The target is a C_GCAxxG_C_C family protein from a Candidatus Lokiarchaeota archaeon: MSRIEEAVSYFKGNCNCAQSVLSSYSTQYGLDRDKALKISTGFGGGMARFGRTCGAVTGAYIVIGLKYGMGINNNVEAKEKTYQVIREFSERFQKSYGSVLCKELLGCDINTPEGKVYFDQNELFEKKCLQYVKNSAEILELLL

The starting design is a 74-residue minibinder: SAAEVARLSRRIQRLFTQEVQGYDEADRVEAALAGTSSRRNSARYERRLAELAALIERLVRQKQRLRRQRKRAQ

Modelled complex:
């Protein structure tokens, strides 16, 4: 079972983008799935539907932090390494889609009735958001 | 109806819990597989991973069916 397939399966179910990515990778780095789901809940819809950074991207940032981040016993350069990997992740994602911002990626504001109707009518969950979750996991496979 | 949506939502949540438990067990079995040099133990762990993959696939398909039913009931 691949972590990419796991992330896609969560997203097809009842998880948001951030939950799908973080909970698929987190156990490799000592964060159980229940805590990962809780921590990432608020990052859906570009941070609570504000249309900011896509949950597939923020979920990946947390995974990168779990692997490379500065803890109490890590290398003093861990902050810079983490930033470097996050920049590379973001550049790859932006190369594929032109943005990391949920509102820009979708072309609508899902926090409005009009934006939600547009989202549903154009099937953006299946046609865009699922692809972002899958691609986020694919990029993580390259960088982790 | 609201009652039907609530019932379907609870069923979806129960399936999701089982799915997460399946992935948690798969992680433990994968760790055991990596830590063994026994061919007999390796074969046993690989069979268990195949069983878990099949179980998870069935759970996901069932969740998707219930999600479609819930969407129609809304």
């Amino acid at each position: 079972m691949s972590r990419i397939e796991e992330a896609v399966s969560y997203f097809k179910g009842n998880c948001n983008c951030a939950q799908s990515v973080l909970s698929s990778y987190s156990t490799q780095y000592g964060l159980d799935r229940d805590k990962a789901l809780k921590i990432s809940t608020g990052f859906g819809g570009g941070m609570a539907r504000f249309g900011r950074t896509c949950g597939a991207v923020t979920g990946a940032y947390i995974v990168i932090g779990l692997k490379y981040g500065m803890g109490i016993n890590n290398n003093v350069e861990a902050k810079e390494k983490t930033y470097q990997v996050i920049r590379e992740f973001s550049e790859r994602f932006q190369k594929s889609y032109g943005s990391v911002l949920c509102k820009e990626l979708l072309g609508c504001d899902i926090n409005t009735p009009e934006g939600k109707v547009y989202f549903d009518q154009n099937e953006l969950f299946e046609k865009k958001c699922l692809q972002y979750v899958k691609n986020s996991a694919e990029i993580l496979e390259l960088l982790l | 109806s609201a009652a039907e949506v609530a019932r379907l939502s609870r069923r979806i949540q129960r399936l999701f819990t089982q799915e997460v438990q399946g992935y948690d067990e798969a992680d433990r079995v994968e760790a055991a597989l990596a830590g063994t040099s026994s061919r007999r133990n390796s074969a046993r762990y690989e069979r268990r991973l195949a069983e878990l993959a099949a179980l998870i696939e069935r759970l996901v398909r069932q969740k998707q069916r219930l999600r479609r039913q819930r969407k129609r009931a809304q």

The site on the target comprises Arg3, Glu6, Ser9, Tyr10, Lys12, Thr27, Arg33, Leu37 and Asp120 in helices, and Met1, Gly13, Asn14 and Cys15 in loops. The binder meets it with two helices. All structures and binding effects described here are computed, not measured. Each mutant is built from, and compared with, the best design so far. Swapped residues always belong to the binder, and their contact partners to the target.

The first mutant combines F16Y and R67Q. Phe16, on the first helix, rests against Tyr10, Asn14, Cys15 and Leu37, while Arg67, on the second, hydrogen-bonds to the backbone of Lys12 and Gly13. The pair is predicted to be severely damaging. No reliable bound structure emerges, so the added hydroxyl and the shortened side chain cannot be judged separately.

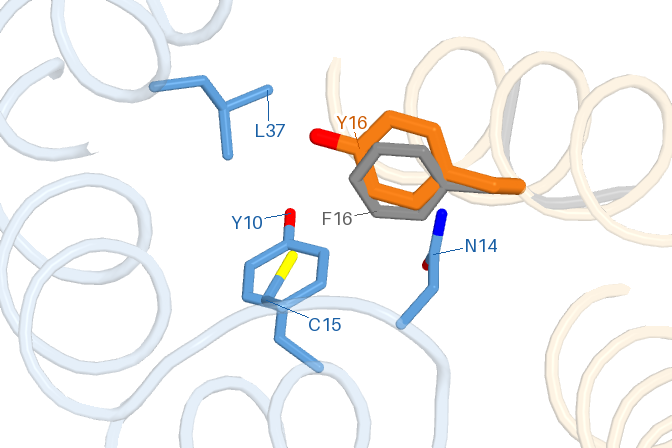
F16Y, overlaid on the earlier pose, with the old side chain gray, the new one orange, and target Tyr10, Asn14, Cys15 and Leu37 blue. Each close-up shows one of several predicted models, with close polar atoms joined by dashes; some don't hold up in repeat predictions, and the text doesn't count them.

Y23F is next paired with R67M. Tyr23, on the first helix, lies against Met1, Glu6, Tyr10 and Arg33 and hydrogen-bonds to Ser9; Arg67 holds the backbone of Lys12 and Gly13. These swaps are predicted to improve binding, and both are carried forward. Phe23 keeps the packing, gives up the Ser9 bond and gains a backbone hydrogen bond with Arg33, while Met67 settles against Gly13 and Asn14. Nonpolar contact may suit both places, though neither swap can be credited alone.

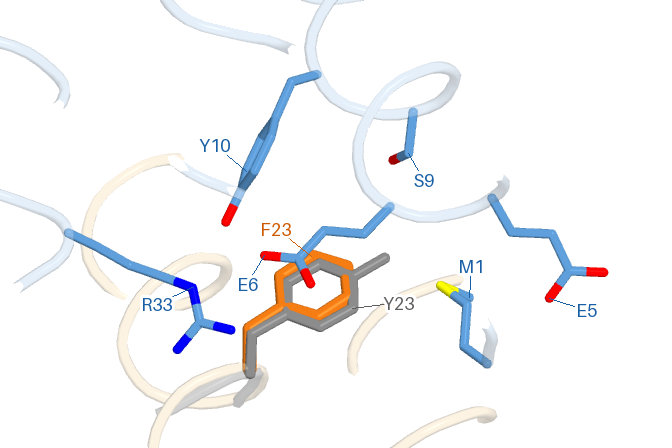
Y23F beside target Met1, Glu6, Ser9, Tyr10 and Arg33.

F16H changes the ring that sits among Tyr10, Asn14, Cys15 and Leu37. The predicted effect is strongly negative, and the binder's placement becomes uncertain. In this background, a smaller and more polar ring may be a poor substitute for the phenyl group.

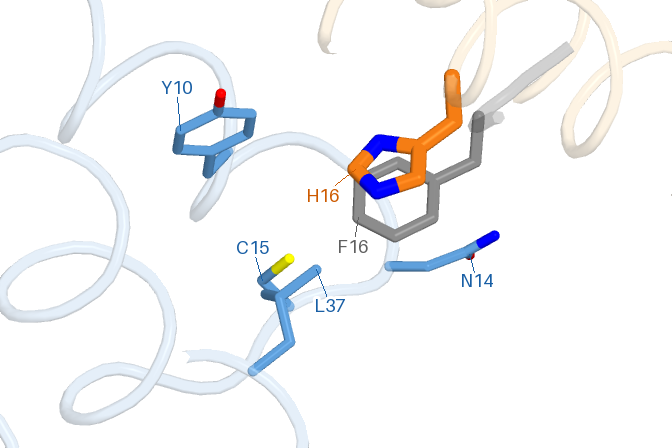
F16H with target Tyr10, Asn14, Cys15 and Leu37.

E19H replaces a first-helix glutamate that hydrogen-bonds to Ser9 and leans on Tyr10. It is predicted to be tolerated, without clear gain, and is not adopted. His19 keeps both interactions and also packs against Ser9, which suggests that the hydrogen bond here does not need a negative charge.

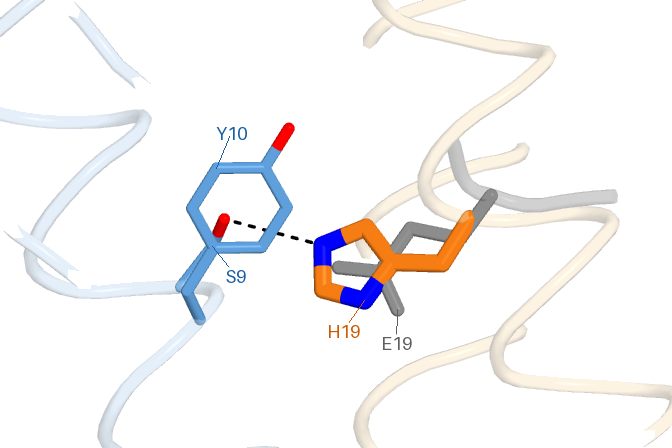
E19H next to target Ser9 and Tyr10.

Another mutant joins E19A to D27Q. Glu19 bonds to Ser9, and Asp27, further along the same helix, forms salt bridges with Arg3 and Arg33 and a hydrogen bond with target Thr27. The combination is computed to be highly unfavorable and yields no dependable complex. Alanine has no side-chain hydrogen bond to offer and glutamine cannot form a salt bridge, so either loss could be responsible.

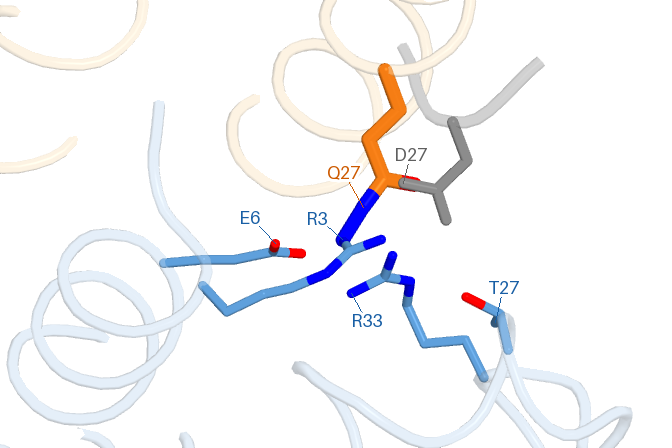
D27Q among target Arg3, Glu6, Thr27 and Arg33.

G22S alters a first-helix glycine that has no persistent contact with the target. Predicted binding is essentially unchanged, and the glycine stays. Ser22 finds no steady partner either, probably because the position lies outside the interface.

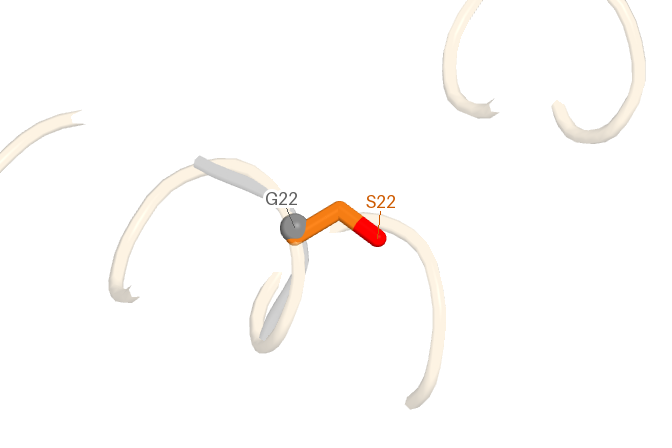
G22S, with no target residue near enough to be drawn.

In M67Q, the methionine lying against Gly13 and Asn14 becomes a polar residue of similar length. This is predicted to impair binding. Gln67 hydrogen-bonds to the backbone of target Lys12, but the packing disappears, as does a bond from binder Lys63 to Asn14. The new bond apparently does not repay those losses.

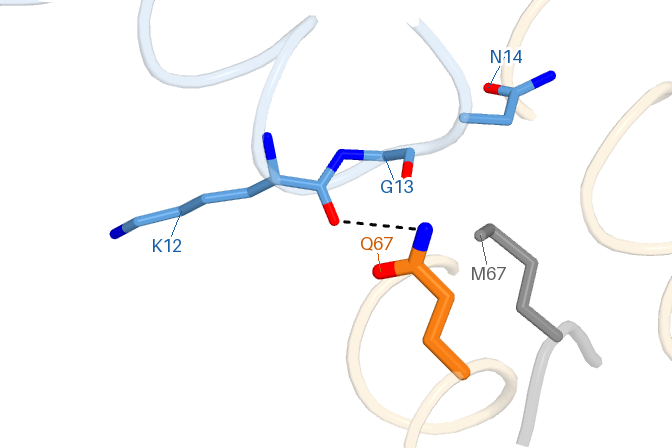
M67Q near target Lys12, Gly13 and Asn14.

K63E and Q64F change neighbors on the second helix, where Lys63 hydrogen-bonds to Asn14 and Gln64 only grazes Lys12 and Gly13. Together they are predicted to be very damaging, and no trustworthy pose is found. A carboxylate may sit badly near the loop's carbonyl oxygens, or the new ring may crowd the loop.

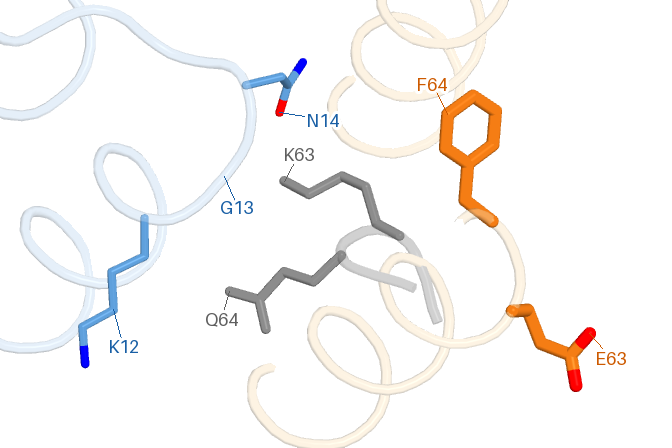
K63E and Q64F, overlaid on the earlier pose, by target Lys12, Gly13 and Asn14.

F16H and E19H are then made together, replacing the ring against Tyr10, Asn14, Cys15 and Leu37 and the glutamate bonded to Ser9. The double swap is predicted to be advantageous and becomes the best design so far. His19 keeps the Ser9 bond and Tyr10 packing, while His16 only brushes Cys15 and Leu37. Elsewhere on the binder, Phe23 gains contact with Ser9, Val60 meets Lys12, and Lys63 moves its bond from Asn14 to the Gly13 backbone. Neither swap helps alone, so the two seem to depend on each other, perhaps through a small shift in how the binder sits; the contacts do not settle the cause.

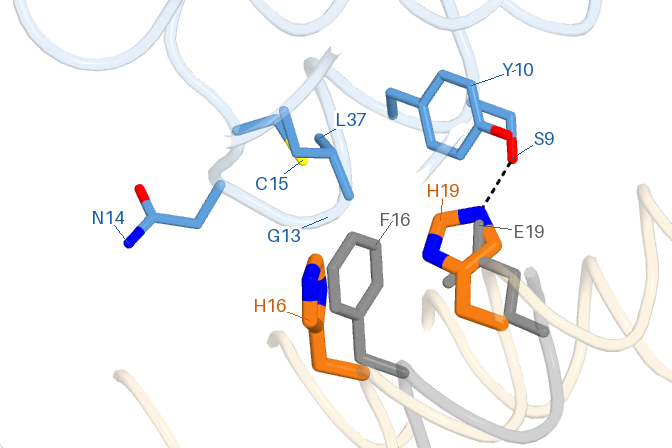
F16H and E19H with target Ser9, Tyr10, Asn14, Cys15 and Leu37.

The next mutant carries F23L and K71R. Phe23 is surrounded by Met1, Glu6, Ser9, Tyr10 and Arg33, whereas Lys71, late in the second helix, scarcely reaches Asp120. The predicted effect is sharply negative, with no reliable binding mode. Losing the well-packed ring seems the likelier cause, since K71R preserves the charge at a marginal contact, but this mutant cannot separate the two.

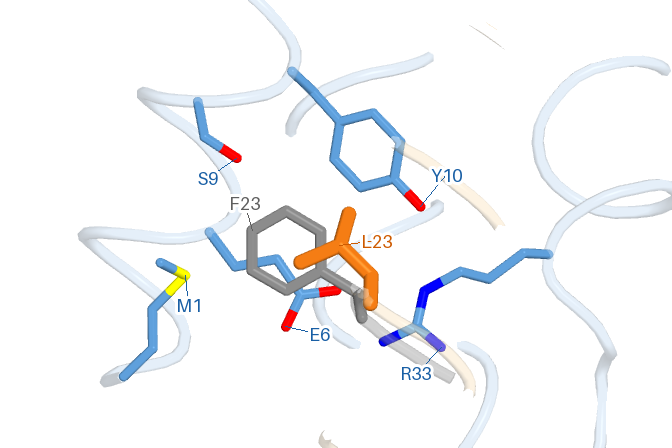
F23L amid target Met1, Glu6, Ser9, Tyr10 and Arg33.

D24Y replaces a first-helix aspartate that forms a salt bridge with Arg33. It is computed to be very unfavorable, leaving the binder without a well-defined position. Tyrosine removes the charge and adds bulk, and either change could disturb the pairing with the arginine.

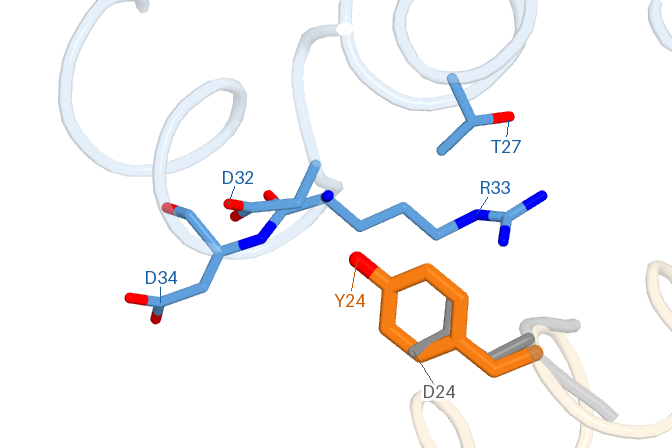
D24Y, overlaid on the earlier pose, near target Thr27, Asp32, Arg33 and Asp34.

D27E comes with I56K. Asp27 engages Arg3, Arg33 and target Thr27, and Ile56, on the second helix, makes only glancing contact with Ser9. Binding is predicted to be greatly impaired, and the modelled pose is unreliable. Glutamate keeps the charge but may reach too far for this polar network; alternatively, the new lysine may be unwelcome at the edge of the interface.

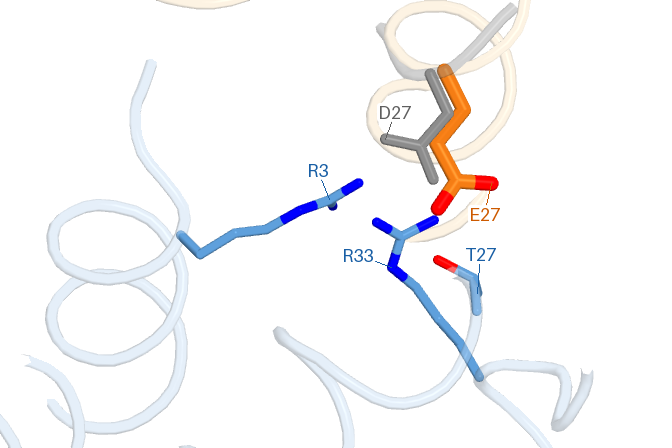
D27E with target Arg3, Thr27 and Arg33.

H16W and Q64D change a histidine lightly touching Cys15 and Leu37 and a glutamine now bonded to the backbone of target Lys12. The mutant is predicted to be highly damaging. Trp16 packs against Tyr10, Cys15 and Leu37, but Asp64 has no steady partner. The lost bond may outweigh the added packing, or the large ring may hold the helix in a poorer position.

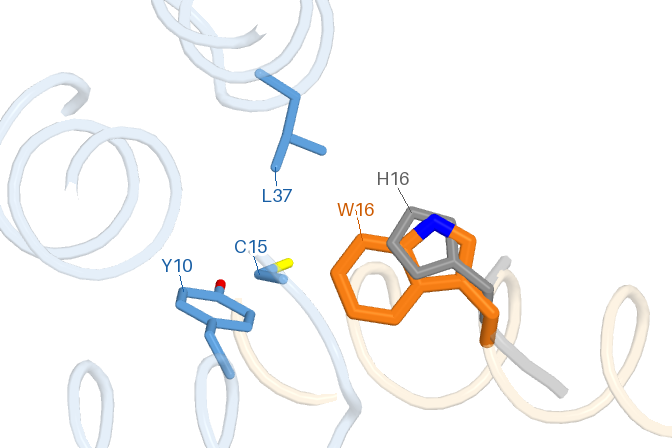
H16W against target Tyr10, Cys15 and Leu37.

F23L is also made alone, removing the ring from among Met1, Glu6, Ser9, Tyr10 and Arg33. It is computed to be strongly unfavorable, with no convincing complex. This swap is therefore enough to account for the earlier result with K71R. Leucine is hydrophobic too, but probably lacks the broad, flat face needed to span these residues.

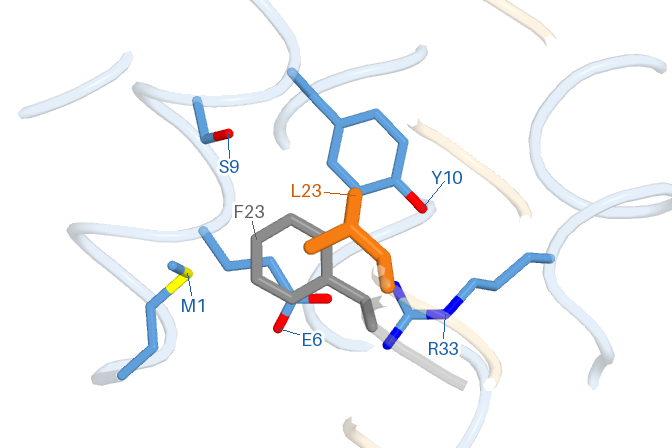
F23L alone, with target Met1, Glu6, Ser9, Tyr10 and Arg33.

K63M exchanges a lysine that lies on Gly13 and hydrogen-bonds to its backbone. The predicted effect is positive, and the swap is kept. Met63 retains the packing without the bond. Binder Ile12 and His16 gain contact with Asn14, although Gln64 loses its bond to Lys12 and Met67 leaves Asn14. Glycine leaves the loop backbone exposed, and a flexible, uncharged chain may cover it without the cost of stripping water from a charge.

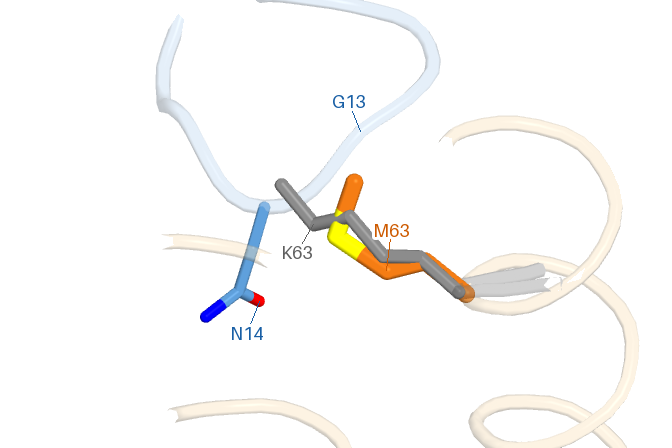
K63M beside target Gly13 and Asn14.

I12S and F23W both fall on the first helix, where Ile12 rests on Asn14 and Phe23 spans Met1, Glu6, Ser9, Tyr10 and Arg33. The pair is predicted to impair binding severely. Ser12 hydrogen-bonds to Asn14, and Trp23 bonds to Ser9 and reaches Glu5, but it leaves Arg33, and binder Val20 loses Leu37. The new bonds may not make up for the displaced packing, though the swaps' shares are unknown.

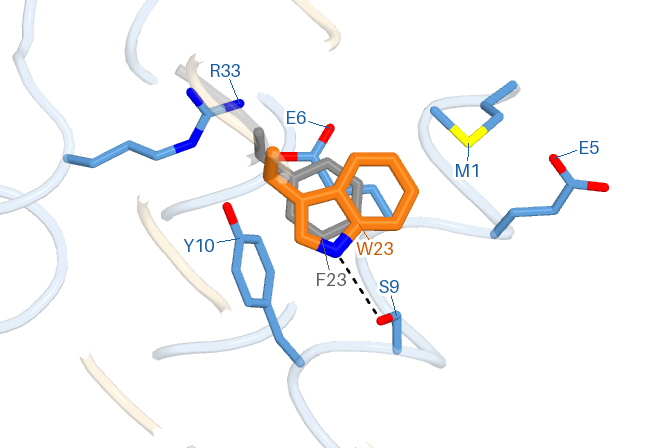
F23W with target Met1, Glu5, Glu6, Ser9, Tyr10 and Arg33.

M63R and M67L replace the methionines that cover Gly13. This combination is computed to be markedly unfavorable. Arg63 hydrogen-bonds to the Gly13 backbone and Leu67 shifts to Asn14, while binder Ile12 and His16 lose their hold on Asn14. Neither new residue packs on the glycine, which is consistent with this loop preferring nonpolar cover, although the swaps are not isolated.

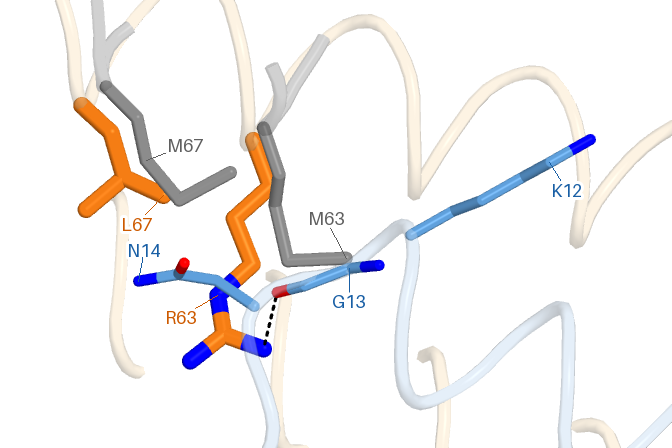
M63R and M67L near target Lys12, Gly13 and Asn14.

I12A and V60A trim a side chain on each helix: Ile12 contacts Asn14, and Val60 contacts target Lys12. The predicted effect is large and negative. Ala12 has no lasting contact, Ala60 merely skims Ser9, Lys12 and Gly13, and binder Asp27 loses its bond to target Thr27. One or both branched side chains probably help to seat the binder.

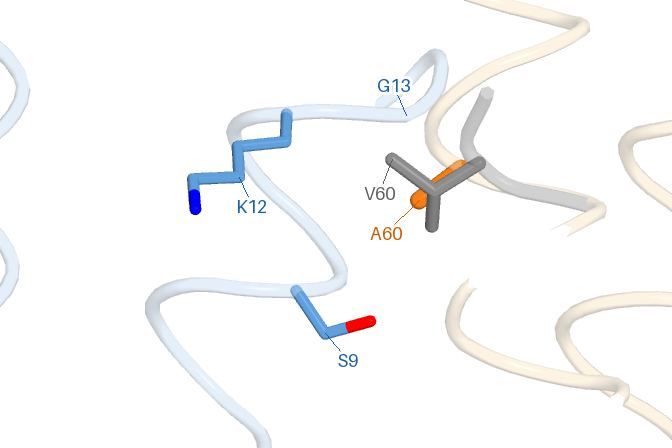
V60A facing target Ser9, Lys12 and Gly13.

E30N changes a first-helix glutamate that only just reaches Met1. The swap is predicted to be neutral and is not retained. Asn30 makes no steady contact, suggesting that this peripheral position contributes little.

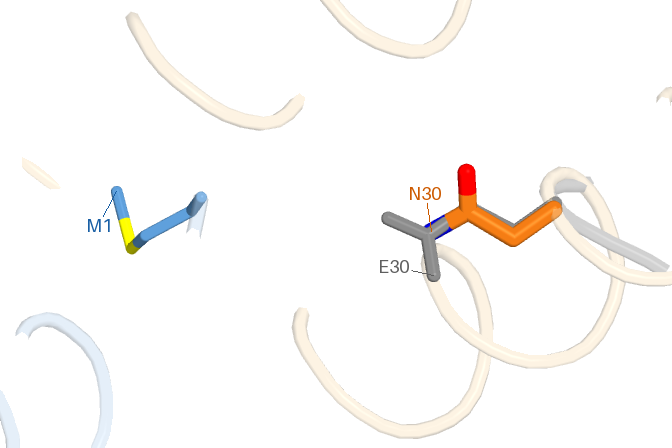
E30N near target Met1.

The best design overall carries F16H, E19H, Y23F, K63M and R67M. It is predicted to bind far better than the starting design, and its interface is modelled with confidence. Its sequence is: SAAEVARLSRRIQRLHTQHVQGFDEADRVEAALAGTSSRRNSARYERRLAELAALIERLVRQMQRLMRQRKRAQ

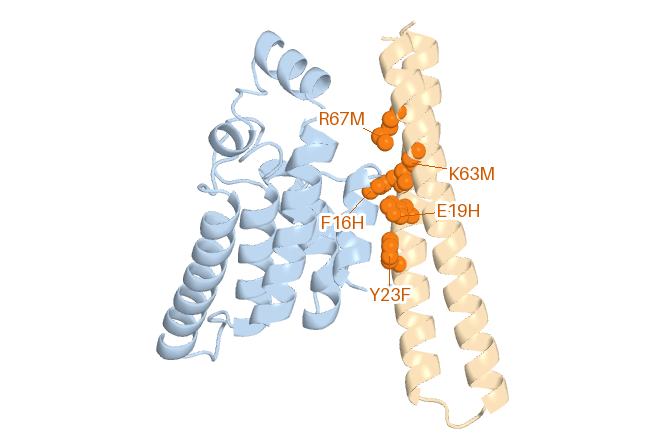
The final complex, with the target pale blue, the binder pale orange, and side chains that differ from the start as orange spheres.

The predictions favor a binder whose first helix places phenylalanine at position 23, across target Met1, Glu6, Ser9, Tyr10 and Arg33. Beside it, aspartates at 24 and 27 pair with target Arg33, the latter also engaging Arg3 and Thr27. Histidine at 19 bonds to target Ser9 and histidine at 16 meets Asn14, and they are favored only as a pair. Nonpolar side chains supply most of the rest: binder Ile12 on Asn14, Val20 on Arg33 and Leu37, Val60 on Lys12, and methionines at 63 and 67 over Gly13. Binder Lys71 adds a salt bridge to Asp120, though its value is not tested alone.

The clearest things to avoid, by these predictions, are leucine at 23, tyrosine at 24, glutamine at 67, and histidine at 16 while 19 remains glutamate. Evidence from paired swaps also argues, less firmly, against altering Asp27, shrinking Ile12 or Val60, putting tryptophan at 16 or 23, or placing a charge at 63. Positions 22 and 30 accept the small polar swaps tried. Along the target's Gly13 loop, the models generally favor close nonpolar packing over an extra hydrogen bond.